Antibody mutations on a helical surface of a CopG-like protein

The surface this antibody covers is mostly helical, with charged side chains set among leucines and tyrosines, and short loops at its edges. It belongs to a CopG-like domain-containing DNA-binding protein from Archaeoglobus veneficus. Every structure and binding verdict here comes from computation, and none from experiment.

Target sequence: MPKKRGDRKQETVSIRLPEELIREIERIIDEHPELGYVSVPEFVREAVRDYILYLRSLERESAESSTEQPQ

Starting antibody Fv, heavy (VH) and light (VL): VH: EVQLVESGGGLVQPGGSLRLSCAASGFTISSYKMHWVRQAPGKGLEWVAATLVALGSTTYADSVKGRFTISADTSKNTAYLQMNSLRAEDTAVYYCARSSWSRGGAFDYWGQGTLVTVSS VL: DIQMTQSPSSLSASVGDRVTITCRASQSVGLRLAWYQQKPGKAPKLLIYSVASLESGVPSRFSGSRSGTDFTLTISSLQPEDFATYYCQQVLLGYTFGQGTKVEIK

Modelled complex:
């Protein structure tokens, strides 16, 4: 089991997701080739980045010229 | 029916000030992010400023930071752009637009624009 | 800052042609990509949001797709009302527009 965040520097860590969630992602990728996803990890990384940027867009004074808008 | 109507454009000298208004109808601006986008004659679109009306947070393009202020008055359902220290390169048609969660952050409604000319 | 590079800058086409316009992001923008149509003297009009979703009232001859950081707007059979300038826009980090692609009658 990985230690707390203090051990991670510029590296990656692994996380586990429920298989049912993975199958839903795979279905979306298969049904929507126009969206251009090539893998489940890519889908997950983009979704997490998008949510983080959304939450940061709600912070006062962090909303300079590059802030993501709320949905 | 959603509508955005800009007003307040005109001819102004360099260094002058102007305030643009964007009157909204058919929706409540407090539920959206409101934007200003400009287009210089014969040129492309340039985003200028945004406000998340409910929270009052604002963002600006670097080219206008410190000179322009976006604001909103929810009681009048109107967004504003206060433009100070105007320069010739600020000459453009200024559009008001909204963006929304249901459109992935895209600008689904635009006004018809108001012309600002900054000339000696 | 995320740069959006559109190509071509202009193109000439005939009614009935298949037209493809490409927009490249300088870094990943996920699905935060929209396409707009603008006719002279008019405001831009949203065509496509979230890469591939058609805005209400937009004809089905318009479609969008992504491959990596390249985004494509396709008009399957060009109509007289489609001669206009098209813009892409990323809305992930800021609100950067591409420089536009003018579609002209041949």
């Amino acid at each position: 089991m990985p230690k707390k965040r203090g051990d991670r520097k510029q590296e990656t860590v692994s996380i586990r997701l429920p298989e049912e969630l993975i199958r839903e992602i795979e279905r979306i990728i298969d049904e929507h080739p126009e969206l251009g996803y090539v893998s489940v990890p890519e889908f997950v990384r983009e979704a997490v980045r998008d949510y983080i940027l959304y939450l940061r867009s709600l912070e006062r004074e962090s909303a300079e010229s590059s802030t993501e808008q709320p949905q | 029916e959603v509508q955005l109507v800009e007003s307040g454009g005109g001819l102004v000298q360099p260094g002058g000030s102007l305030r643009l208004s964007c009157a909204a109808s058919g929706f409540t601006i407090s539920s959206y992010k409101m934007h200003w986008v400009r287009q210089a004659p014969g040129k492309g679109l340039e985003w200028v400023a945004a406000t998340l009306v409910a929270l009052g947070s604002t963002t600006y393009a670097d080219s206008v930071k410190g000179r322009f202020t976006i604001s909103a008055d929810t009681s009048k359902n109107t967004a504003y752009l206060q433009m100070n220290s105007l320069r010739a390169e600020d000459t453009a048609v200024y559009y008001c637009a909204r963006s929304s969660w249901s459109r992935g952050g895209a600008f689904d409604y635009w006004g018809q624009g108001t012309l600002v000319t900054v000339s000696s | 800052d995320i740069q959006m590079t559109q190509s071509p800058s202009s193109l000439s086409a005939s009614v009935g042609d298949r037209v493809t316009i490409t927009c490249r992001a300088s870094q990943s923008v996920g699905l935060r990509l929209a396409w707009y149509q603008q006719k002279p003297g008019k405001a831009p009009k949203l065509l496509i949001y979230s890469v591939a979703s058609l805005e209400s009232g937009v004809p089905s001859r318009f479609s969008g797709s992504r491959s990596g950081t390249d985004f494509t707007l396709t008009i399957s059979s060009l109509q007289p009302e489609d001669f206009a300038t098209y813009y892409c826009q990323q809305v992930l980090l800021g609100y950067t527009f591409g420089q536009g692609t003018k579609v002209e009658i041949k």

Antibody residues are marked heavy or light and numbered sequentially along each chain; unmarked residues are the target's. At the start, the light chain covers E34, L35, Y37, E46, R49, D50 and L53, while the heavy chain meets L58 and the tail beyond it. Each mutant is made from, and compared with, the best design so far, called the incumbent.

1. Would light V29E be expected to raise or lower binding? Lower it, most likely, and by a lot. Light V29, in CDR-L1, only grazes R49, and with glutamate there the complex cannot be modelled with confidence. An acid near arginine looks attractive, but valine at this position often faces inward to support the loop, so a charge may disturb its shape.

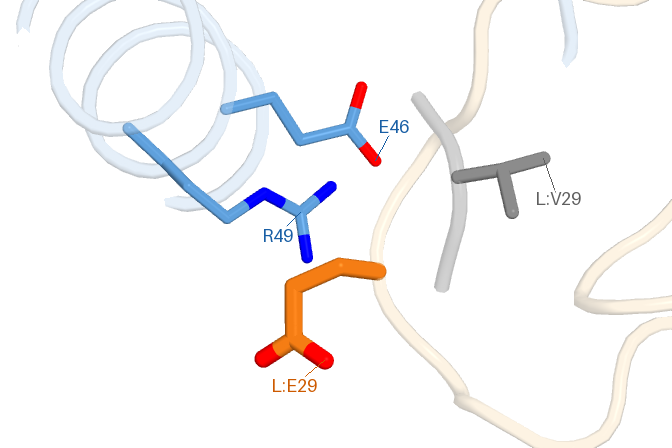
Light V29E laid onto the earlier design's pose near E46 and R49, with the old side chain gray, the new one orange and target residues blue. Throughout, dashed lines are the polar contacts of just the one model drawn; the text follows the consensus of the predictions, so the two can differ.

2. Is heavy L55V a predicted gain, a loss or neutral? A gain. The leucine in CDR-H2 rests against L58, whereas the valine lies against R60 and makes a backbone hydrogen bond with it. The shorter side chain plausibly lets the loop approach the stretch just past the target's helix. This mutant becomes the incumbent.

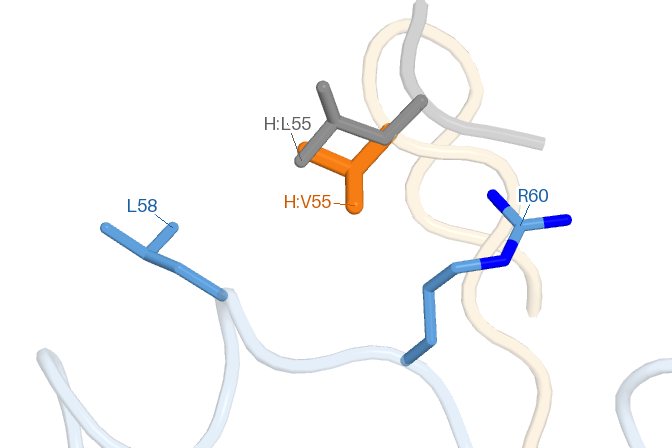
Heavy L55V with target residues L58 and R60.

3. What happens to predicted binding with heavy V55L + heavy W101Y? It decreases. The antibody sits differently, and the restored leucine loses the hold on R60 without finding another lasting contact. In CDR-H3, heavy W101 lies against Y54, which the smaller tyrosine only brushes. Undoing the previous gain could account for the decline, so the tyrosine's share is unknown.

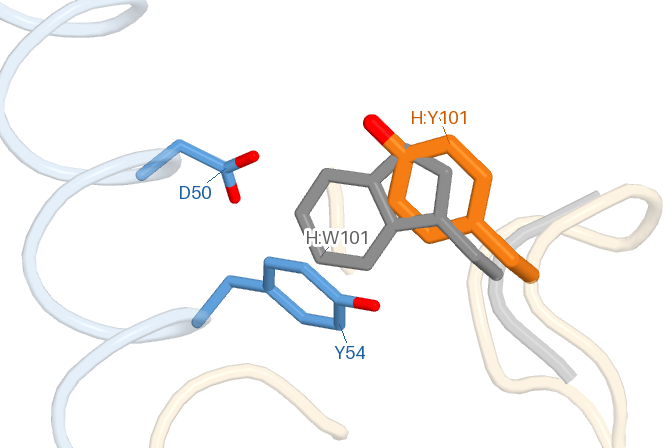
Heavy W101Y with target residues D50 and Y54.

4. If we introduce light S28D, should we expect improvement? No, expect a decline. Light S28, in CDR-L1, hydrogen-bonds to R49 through both backbone and side chain, and the aspartate mutant has no reliable modelled placement. Aspartate could in principle pair with R49, but E46 lies one helical turn away and may repel it.

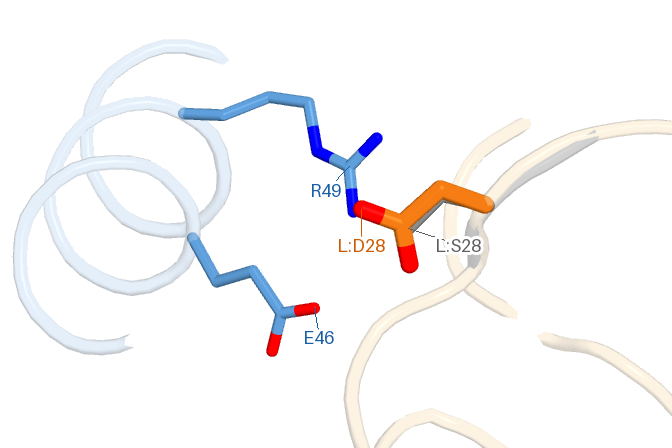
Light S28D laid onto the earlier design's pose beside E46 and R49.

5. Going by predicted binding, would we regret ordering heavy K33H + light L93D? Probably, since it worsens. Heavy K33, in CDR-H1, has no stable partner here, and the histidine only skims E68 as the complex rearranges. Light L93, in CDR-L3, gives up its contact with L53 on becoming aspartate. A charge is a poor match for leucine, though this pair cannot show which mutation is responsible.

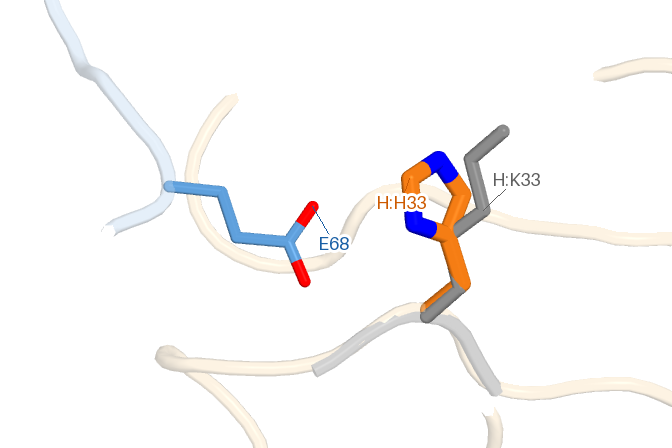
Heavy K33H near E68, with the old binder laid onto the new pose.

6. Should light L92F raise or lower binding in the model? Lower it, most likely. Leucine and phenylalanine at this CDR-L3 position both lean on R49 and L53, but the antibody moves when the ring is present. The partners are unchanged, so the cause is uncertain; the ring may simply fit the space less well.

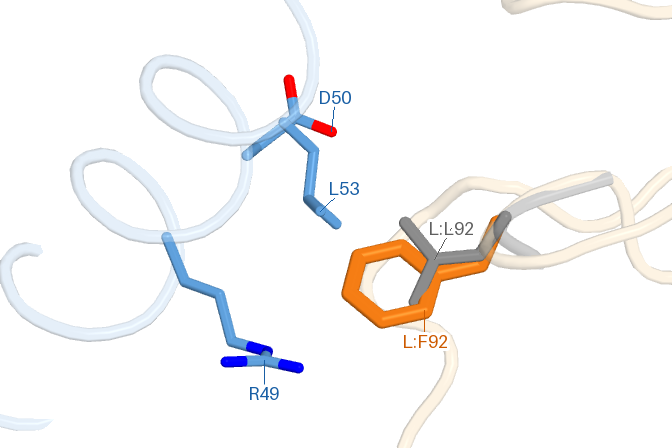
Light L92F with R49, D50 and L53, the old binder laid onto the new pose.

7. Does heavy T58N + heavy W101L count as a predicted gain, a loss or neutral? Neutral. Heavy T58, in CDR-H2, makes faint contact with E61, S65 and Q69, which asparagine does not maintain. Leucine takes over the tryptophan's contact with Y54. Elsewhere, heavy S57 gains a hydrogen bond to the backbone of E59 while light S28 loses one to R49, changes that may offset each other. The incumbent stays.

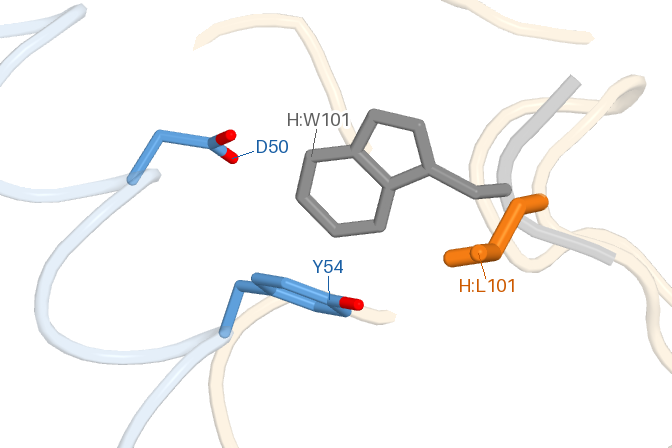
Heavy W101L with target residues D50 and Y54.

8. What does heavy T59K do to predicted binding? It increases it. Neither threonine nor lysine at this CDR-H2 position holds a lasting contact with the target, so direct contacts do not explain the gain. The antibody does settle differently, and a positive charge may suit the glutamate-rich stretch around E61. The lysine is carried forward with heavy V55.

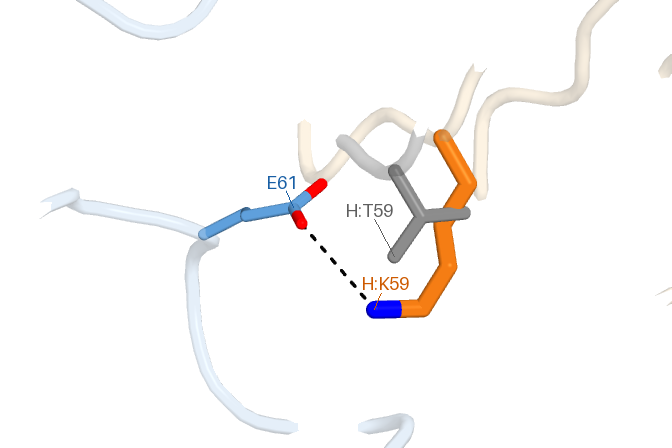
Heavy T59K with target residue E61.

9. With light G30N, should we expect a better binder? No, expect no meaningful change. The CDR-L1 glycine is only just within reach of E46 and R49, while asparagine hydrogen-bonds to Y37 and D50 and rests against E46. As the antibody repositions, light Q27 bonds to R49, light S28 switches a hydrogen bond from R49 to E46, and light R66 trades its salt bridge with E46 for one with E42. Heavy W101 loses a hydrogen bond to D50. New bonds seem merely to replace old ones, and the glycine is kept.

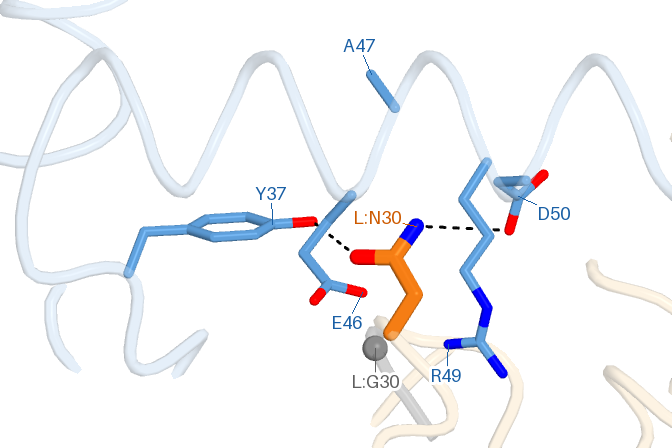
Light G30N among Y37, E46, A47, R49 and D50.

10. Would the predictions make us regret heavy K33H on its own? Probably, as binding gets worse. The lysine now brushes S57, and histidine finds no regular partner. The larger changes are indirect: the antibody moves, heavy V55 leaves L58, and heavy W101 loses its hydrogen bond to D50. Heavy K33 may help position the neighbouring loops, and its replacement could also explain the decline in mutant 5.

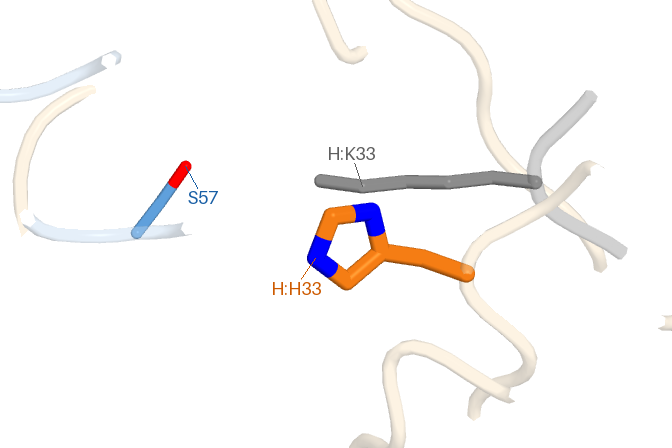
Heavy K33H with target residue S57.

11. Is light S28E expected to raise or lower binding? Lower it, most likely. Glutamate does form a salt bridge with R49, in place of the serine's hydrogen bonds. But the antibody is displaced, light L92 comes away from R49, and heavy W101 no longer hydrogen-bonds to D50. Both acids fare worse than serine, suggesting that a small neutral side chain suits this spot beside E46 and R49.

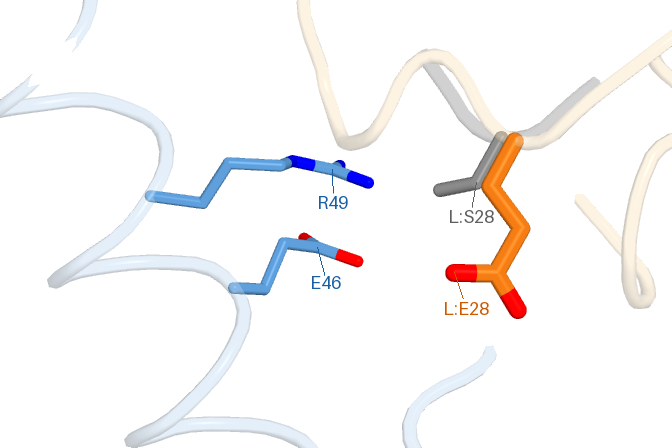
Light S28E with target residues E46 and R49.

12. Gain, loss or neutral: what is predicted for heavy W101L alone? A loss. In this incumbent the tryptophan spreads across D50, L53 and Y54 and hydrogen-bonds to D50. Leucine, smaller and lacking the ring NH, keeps only Y54, and the binding position changes. The swap was tolerated in mutant 7, but it had a companion mutation there and replaced a less engaged tryptophan.

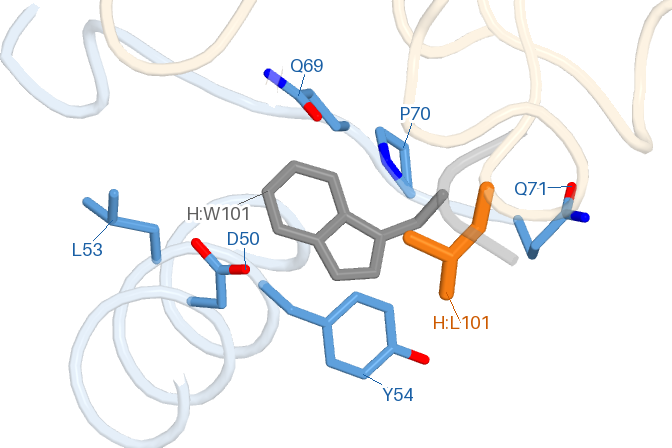
Heavy W101L with D50, L53, Y54 and the tail residues Q69, P70 and Q71.

13. What happens to predicted binding with light L31F + light R32L? It falls steeply, and no dependable complex emerges. In the incumbent's CDR-L1, light L31 nestles against L35 and Y37, and light R32 forms a salt bridge with D50. Leucine cannot supply that charge, and phenylalanine may crowd its neighbours, but the two effects cannot be separated here.

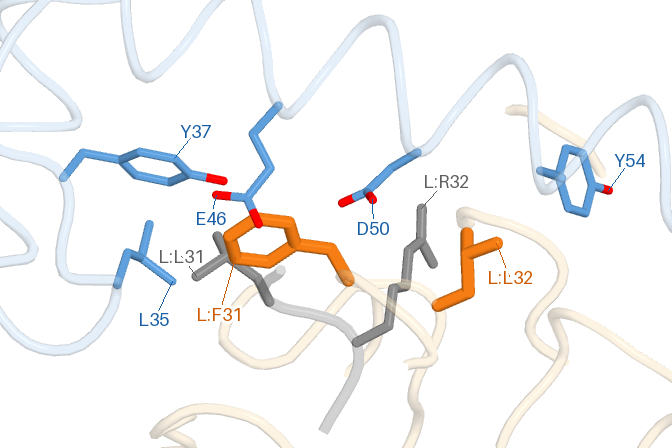
Light L31F + light R32L with L35, Y37, E46, D50 and Y54.

14. If we introduce heavy S100L + light L31I, should we expect improvement? Yes, improvement is expected. Neither serine nor leucine at heavy 100, in CDR-H3, engages the target consistently. Light I31 keeps the contact with Y37 but gives up L35, and the antibody adjusts its position. These contacts do not explain the gain, and neither mutation can be credited alone. Both join the incumbent.

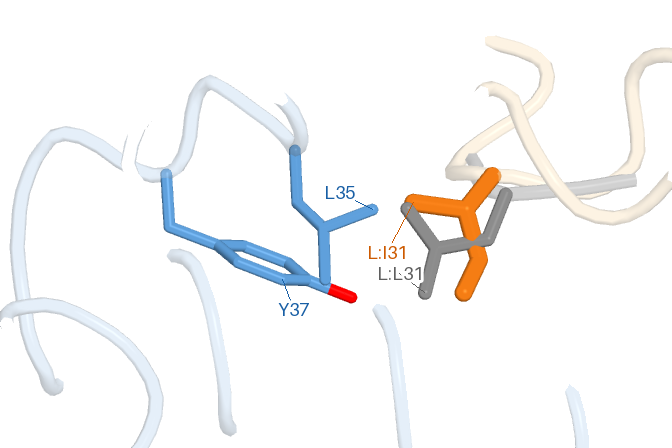
Light L31I with target residues L35 and Y37.

15. On predicted binding, is light L93I an order we would regret? Not really; it is about unchanged. Isoleucine sits against L53 just as leucine does, so this position seems to accept either branching pattern in a hydrophobic side chain of that size. The incumbent keeps its leucine.

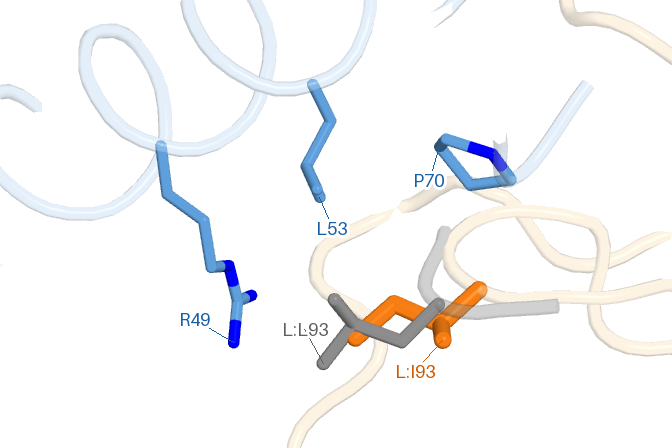
Light L93I with R49, L53 and P70.

16. Would light L92V be expected to raise or lower binding? Lower it, and sharply. Leucine lies firmly against R49 and L53, whereas the shorter valine only skims them and P70. The antibody moves, and light S28 loses a hydrogen bond to R49. With phenylalanine also worse, this site appears to need leucine's particular reach and shape.

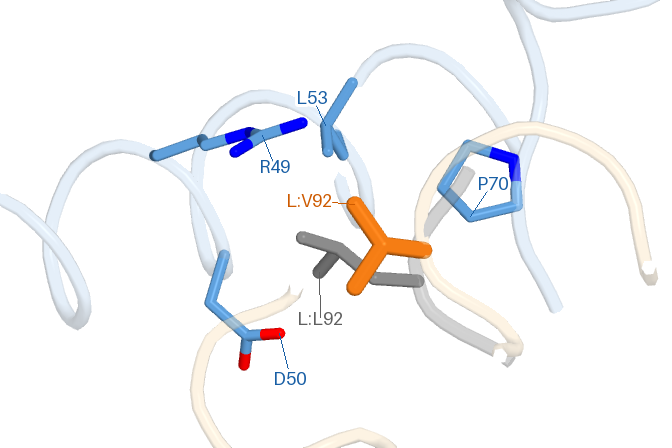
Light L92V with R49, D50, L53 and P70.

17. Is light R32Y a gain, a loss or neutral in the prediction? A large loss. Tyrosine lies against D50 but cannot reproduce arginine's salt bridge, and heavy W101 also loses contact with D50 as the complex rearranges. Both mutants lacking light R32 fall steeply, which suggests that its positive charge anchors this part of the interface.

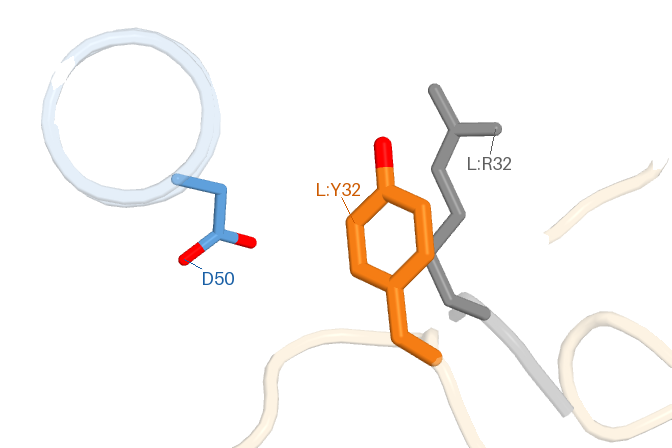
Light R32Y with target residue D50.

The best design overall is mutant 14, which carries heavy L55V + heavy T59K + heavy S100L + light L31I. Its predicted binding is far better than the starting design's, although its modelled interface is only moderately confident.

Final sequence: VH: EVQLVESGGGLVQPGGSLRLSCAASGFTISSYKMHWVRQAPGKGLEWVAATLVAVGSTKYADSVKGRFTISADTSKNTAYLQMNSLRAEDTAVYYCARSLWSRGGAFDYWGQGTLVTVSS VL: DIQMTQSPSSLSASVGDRVTITCRASQSVGIRLAWYQQKPGKAPKLLIYSVASLESGVPSRFSGSRSGTDFTLTISSLQPEDFATYYCQQVLLGYTFGQGTKVEIK

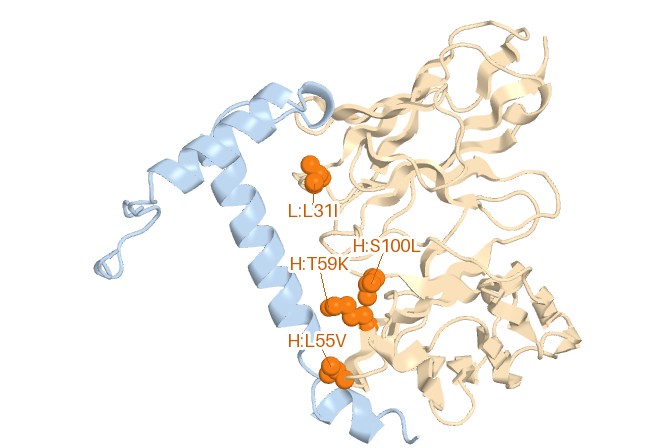
The whole final complex, with the target pale blue, the binder pale orange and side chains that differ from the start as orange spheres.

What the predictions favor on this target is a close fit along the helix bearing R49, D50, L53 and Y54. They favor arginine at light 32 to pair with D50, a small neutral serine at light 28 to hydrogen-bond with R49, and leucine at light 92 against R49 and L53. Light 93 takes leucine or isoleucine against L53, and heavy 101 is best left as tryptophan over D50 and Y54.

At the edges, they favor valine over leucine at heavy 55, beside R60, and an aliphatic side chain at light 31 against Y37. Light V51, A52, S65 and R66 cover E34 and L35, with light R66 also pairing with E46, but these positions are untested. Heavy K59 and the pairing of heavy L100 with light I31 are favored for reasons the contacts leave open.

The predictions argue against acids at light 28 or 29, phenylalanine or valine at light 92, histidine at heavy 33, and removal of the charge at light 32. A new hydrogen bond or salt bridge is no assurance of better predicted binding when it displaces existing contacts.